# Tuning a minibinder against a Listeria protein

The target, a cyclic nucleotide-binding domain-containing protein from Listeria: MNELKKKFFPCFMDHQNFLSYAKLVYLSKNERFTPCQDRLYLIDEGVFYWEFSAKKYHAFIGEGDYFGFDSEEKKSYKPVTDAVLWEIPLSFIHDNCPVSVLAEITYRDTARYERWQGLEEKRKRATQEGIWCLALRMQQTRQQREAFDDHDFFQLFSETSLTDKEKEKFLLYLINQCIVLKAEQIYVLSYVNLSEHIEEMLGF

The starting 84-residue minibinder: SEPVEELEEFLRERKDLEVPELYEELKEFLREYYRENPDVDVDEVEEMREMVKEDMPEYFSDDVVFEIQTIVGLTYFLVQHERQ

The binder lays helix 4 across a helical face of the target, meeting charged and polar residues (E121, K124, R125, Q128) and a hydrophobic patch (I131, W132, I198, L202). Binder helices 2 and 3 flank it, reaching target F204 and W132 respectively.

Every structure and outcome here is computed, and none comes from an assay. Each candidate modifies the reference, the best design so far.

## Helix 4 on the target's helical face

Problem: Binder D63 pairs with target R125 but lies near the like-charged E121, while binder F66 rests on target R125 and Q128. Are D63Q and F66H expected to enhance or reduce affinity?

Solution: They are expected to enhance it, and both enter the reference. Q63 hydrogen-bonds to target H58 and E121, H66 hydrogen-bonds to target Q128, and binder E18 and V19 gain contacts. Replacing repulsion with hydrogen bonds probably helps, though neither substitution is tested alone.

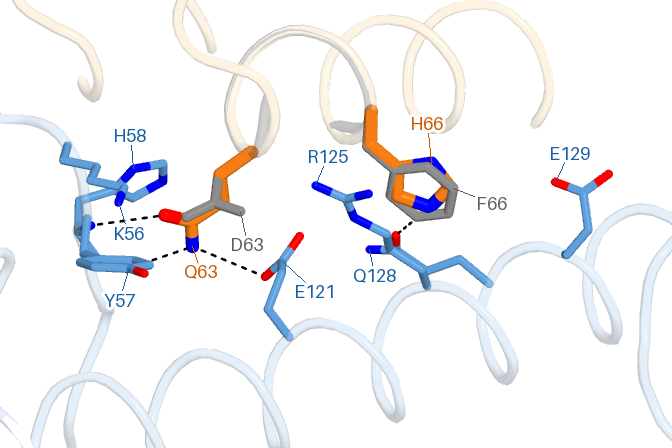
D63Q and F66H near target H58, E121, R125 and Q128, with the old binder overlaid on the new pose, old side chains gray, new ones orange and target residues blue. Throughout, dashed lines are the polar contacts of just the one model drawn; only those that persist from model to model count as bonds in the text.

Problem: Binder G73 grazes target W132, and binder L74 nestles against target I131, W132, I198, M201 and L202. Does G73P with L74V match the reference?

Solution: No, it is predicted to fall far short, with no reliable placement. Proline may disrupt helix 4, and valine may underfill the patch.

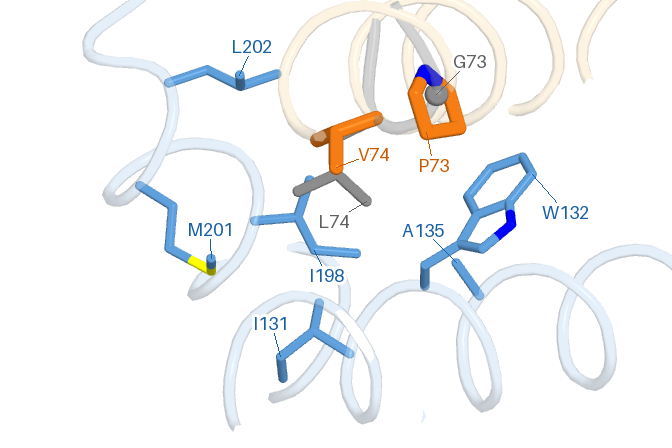
G73P and L74V, overlaid on the earlier pose, near target I131, W132, I198 and L202.

Problem: Binder R31 lies against target F204, and binder Q63 bonds to target H58 and E121. How would R31K with Q63R fare?

Solution: Likely worse than the reference. K31 still meets target F204 and R63 forms a salt bridge with target E121, but the bonds to target H58 vanish, as do the binder's E18 and V19 contacts. The bridge apparently cannot repay those losses.

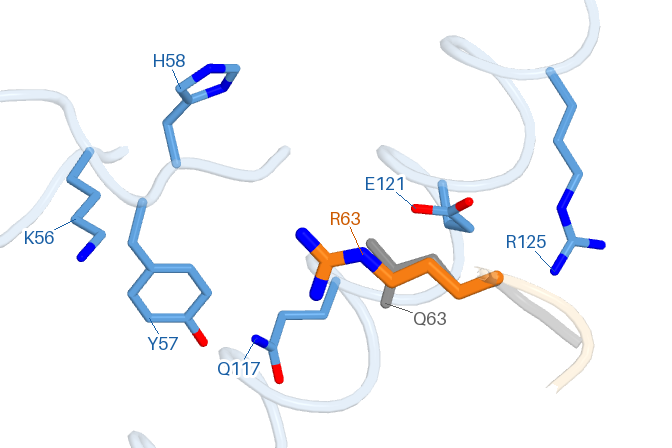
Q63R near target H58, E121 and R125.

Problem: Binder F77 contacts target A135, M138, S195 and I198, while binder H81 brushes target M138 and S195. Does F77W with H81Y bind less well than the reference?

Solution: Yes, less well by prediction. W77 adds a hydrogen bond to the backbone of target A135, and Y81 settles against target M138 and S195. These contacts do not explain the decline.

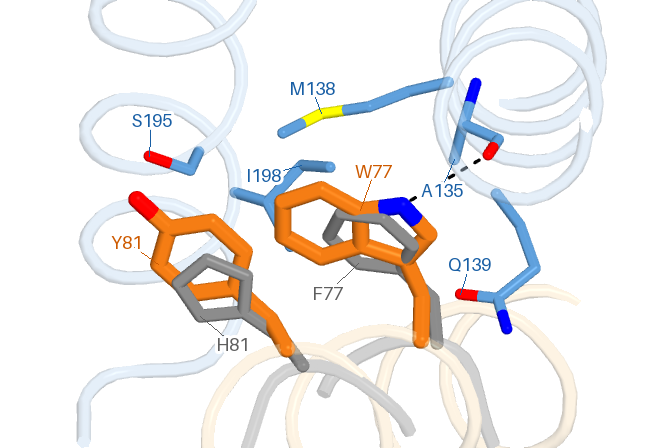
F77W and H81Y near target A135, M138, S195 and I198.

## The flanking helices and their neighbors

Problem: Binder R31 touches target F204, and binder R49, in helix 3, forms a salt bridge with target E129. Should R31Q with R49F raise or lower affinity?

Solution: It is expected to lower it sharply, and no dependable pose emerges. Phenylalanine cannot keep the salt bridge, which may contribute.

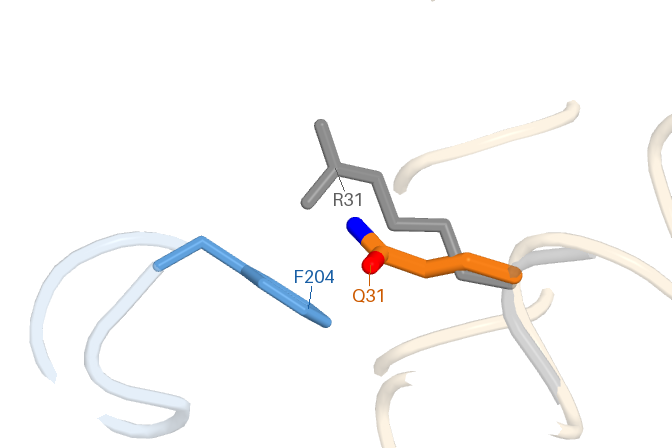
R31Q, overlaid on the earlier pose, beside target F204.

Problem: Binder P20, in helix 2, sits on target Y49 and V80. Binder E67 pairs with target K124 and hydrogen-bonds to target Q128. Is P20V with E67A at least as good as the reference?

Solution: No, it is predicted to be far weaker, and its position is uncertain. Alanine can make neither polar interaction, and valine lacks proline's rigid ring.

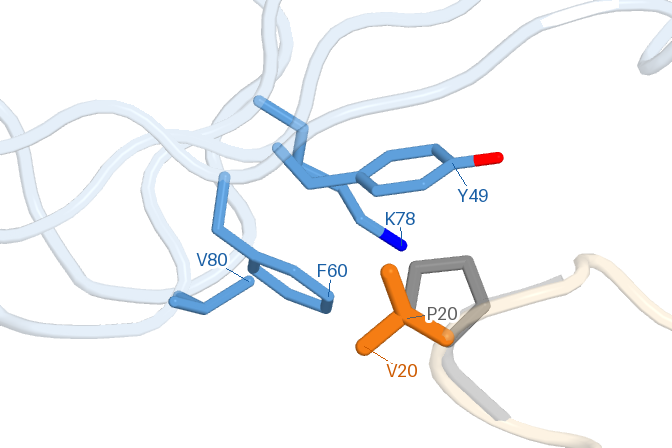
P20V near target Y49, F60 and V80.

Problem: Binder L74 occupies the hydrophobic patch, and binder L78 covers target I198, E199, L202 and F204. How would a binder carrying L74A and L78R compare?

Solution: Likely far worse, with no trustworthy pose. Shrinking one leucine and charging the other probably undermines the nonpolar core.

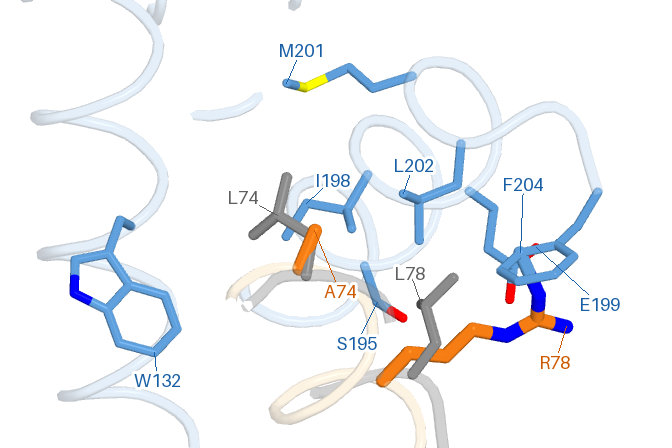
L74A and L78R near target W132, I198, E199, L202 and F204.

Problem: Binder R31 rests on target F204, and binder E67 engages target K124 and Q128. Does R31S with E67L weaken binding?

Solution: Yes, greatly, according to the prediction, which finds no convincing placement. Both replacements of E67 accompany collapse, suggesting that its polar bonds matter, though each comes with another substitution.

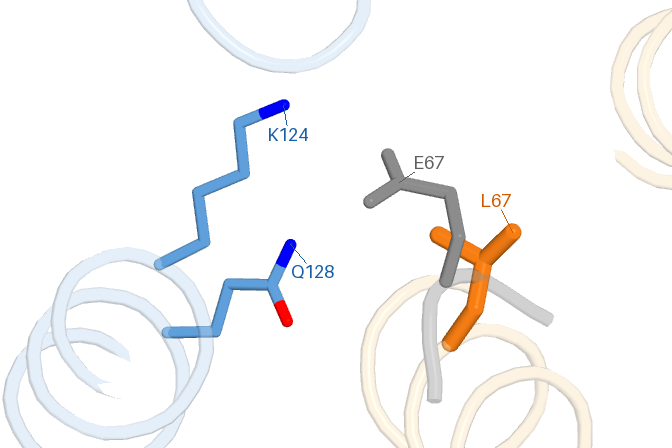
E67L beside target K124 and Q128.

Problem: Binder E21 forms a salt bridge with target K78, and binder V45 touches target W132. Are E21K and V45I expected to help or hurt affinity?

Solution: They are expected to hurt it. I45 still meets target W132, but K21 has no stable partner, and binder E18 and V19 lose their contacts. Placing lysine near target K78 plausibly pushes this edge away.

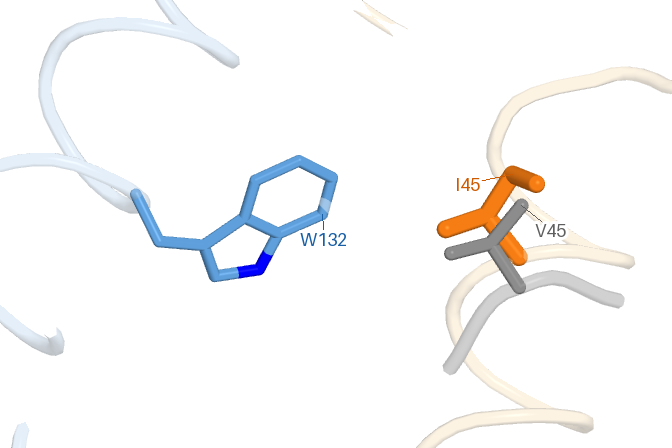
V45I beside target W132.

## In and around the hydrophobic patch

Problem: Binder L74 lies among target I131, W132, I198, M201 and L202, while binder H81 makes only glancing contact with target M138 and S195. Does L74F with H81A clear the bar set by the reference?

Solution: Yes, it is predicted to surpass it, and both substitutions carry forward. F74 keeps leucine's partners and also reaches target Q128, while A81 just skims target S195. The larger ring probably fills the patch better, although its share is not isolated.

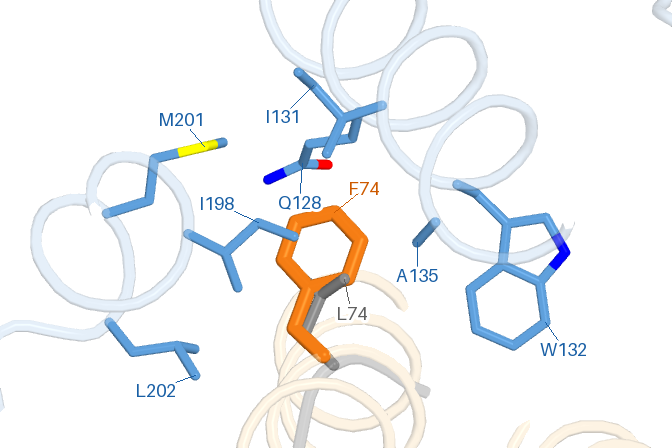
L74F among target Q128, I131, W132, I198, M201 and L202.

Problem: Binder V42 contacts target L136, and binder I71 hardly reaches target L202. How would V42Y with I71F fare?

Solution: Likely on par with the reference, which stays unchanged. Y42 hydrogen-bonds to target W132 and F71 leans on target L202, but binder K27, E46 and T70 each lose an interaction. Gains and losses seem to cancel.

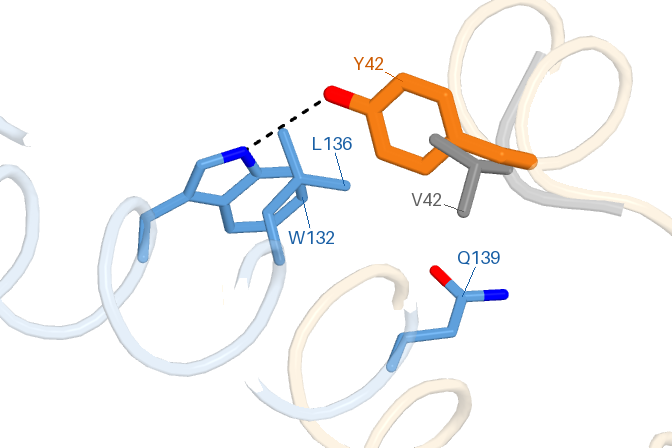
V42Y near target W132, L136 and Q139.

Problem: Binder F74 fills the patch, and binder F77 now lies on target W132, A135 and L136. Does F74H with F77Y bind less well?

Solution: Yes, far less well by prediction. H74 hydrogen-bonds to the backbone of target Q128 but loses target M201, and Y77 shifts to bond with target S195. Polar groups seem poor replacements on this greasy surface.

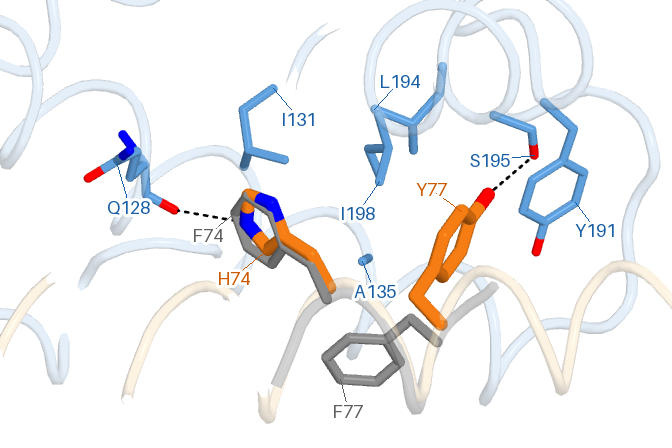
F74H and F77Y near target Q128, I131, A135, S195 and I198.

Problem: Binder H66 lies on target R125 and bonds to Q128, and binder F74 spans the patch. Are H66F and F74L, both starting residues, expected to enhance or reduce affinity?

Solution: They are expected to reduce it greatly. F66 loses the hydrogen bond, L74 misses target Q128 and W132, and binder D62 loses its salt bridge with target R125. This supports H66 and F74 together without separating them.

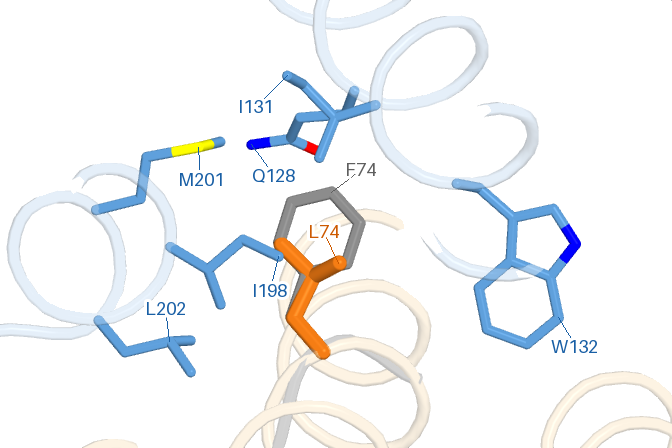
F74L among target Q128, I131, W132, I198 and L202.

## The rim of the interface

Problem: Binder R31 now has no lasting target contact, and binder L78 covers target I198, E199 and L202. Does R31Q with L78G hold its own against the reference?

Solution: No, it is predicted to fall far short. Q31 touches target F204, but G78 makes no stable contact and binder F74 loses target Q128. Glycine probably leaves a gap and loosens helix 4.

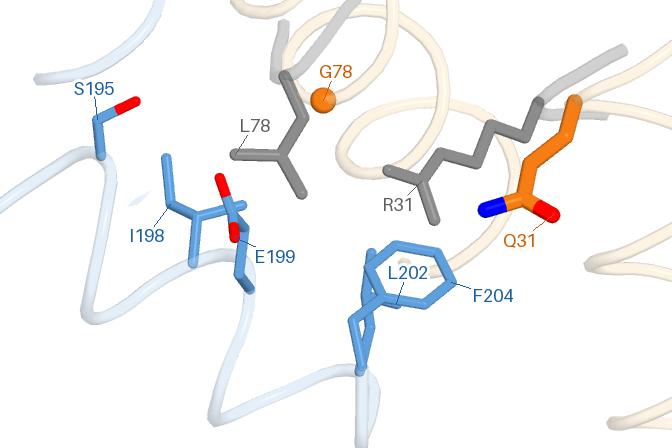
R31Q and L78G near target I198, E199, L202 and F204.

Problem: Binder P20 rests on target Y49, F60 and V80, while binder R31 lacks a consistent partner. How would P20I with R31A fare?

Solution: Likely far worse. I20 loses target Y49, binder Y23 loses target F60, and A31 remains unengaged. Proline's compact ring may suit these target strands, although R31 could matter in ways the contacts miss.

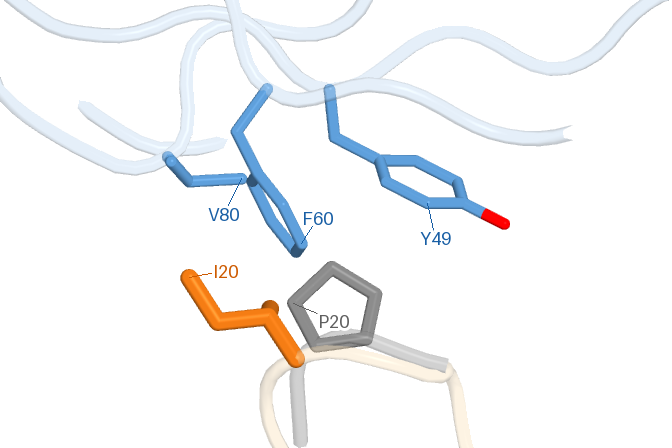
P20I near target Y49, F60 and V80.

Problem: Binder E46 lies against target W132, and the binder's loop residue S61 brushes target K55 and K56. Does E46A with S61A bind less well?

Solution: Yes, it is predicted to be much weaker, with no reliable pose. Lost cover on target W132 or a disturbed binder loop could be responsible.

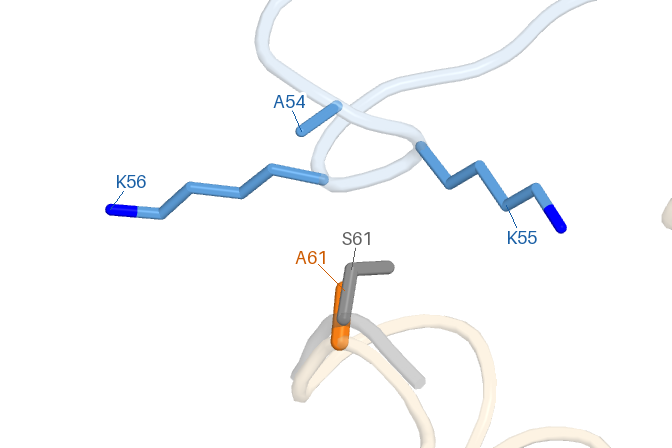
S61A near target A54, K55 and K56.

Problem: Binder T75 grazes target L202, and binder L78 meets target I198, E199 and L202. Should T75V with L78H raise or lower affinity?

Solution: It is expected to raise it, and both substitutions are kept. V75 sits against target L202 and F204, and H78 against target E199 and F204. Exchanging a hydroxyl for a methyl plausibly suits the nonpolar pair, while histidine may fit the border between acidic and aromatic surface.

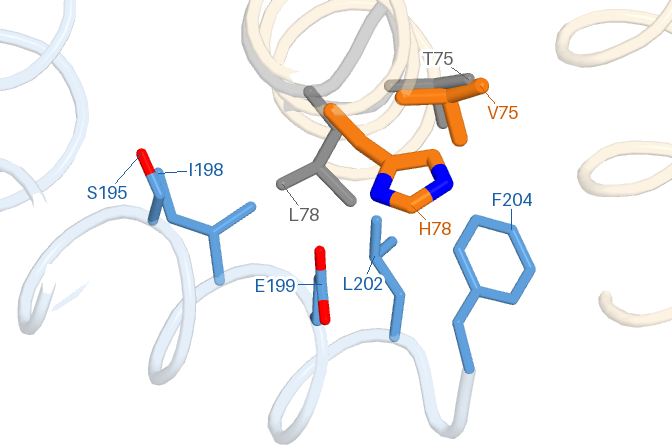
T75V and L78H near target E199, L202 and F204.

## What this target wants

The best design overall carries D63Q, F66H, L74F, T75V, L78H and H81A: SEPVEELEEFLRERKDLEVPELYEELKEFLREYYRENPDVDVDEVEEMREMVKEDMPEYFSDQVVHEIQTIVGFVYFHVQAERQ

It is predicted to bind far better than the start, with a confidently modelled interface.

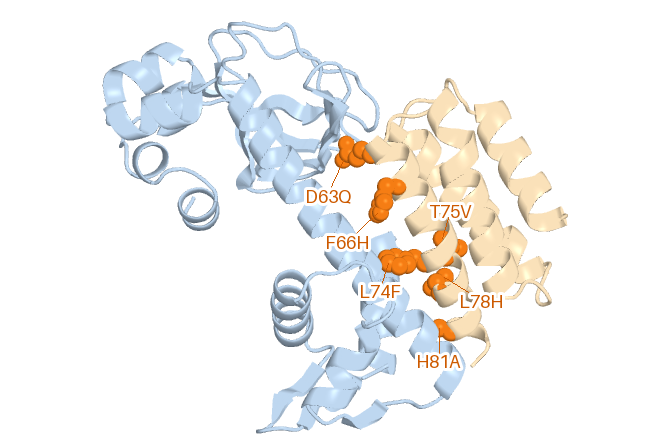
The final complex, target pale blue and binder pale orange, with side chains that differ from the start as orange spheres.

Because substitutions come in pairs, preferences at single positions remain inferences. The predictions favor a nonpolar center on binder helix 4: phenylalanine at 74 in the target's hydrophobic patch, phenylalanine at 77, and valine at 75 against target L202 and F204. Binder position 78 seems to need a substantial side chain, such as histidine or leucine, while alanine suffices at 81.

Toward the target's polar stretch, they favor binder Q63 and H66 as hydrogen-bond partners and E67 opposite target K124. On the flanks, they favor keeping binder P20 on the target's strands, E21 near target K78, and E46 and R49 beside target W132.

They disfavor small or polar residues at binder position 74, proline or glycine substitutions within helix 4, and lysine facing target K78. Extra bulk or a new hydrogen bond does not by itself promise better predicted binding.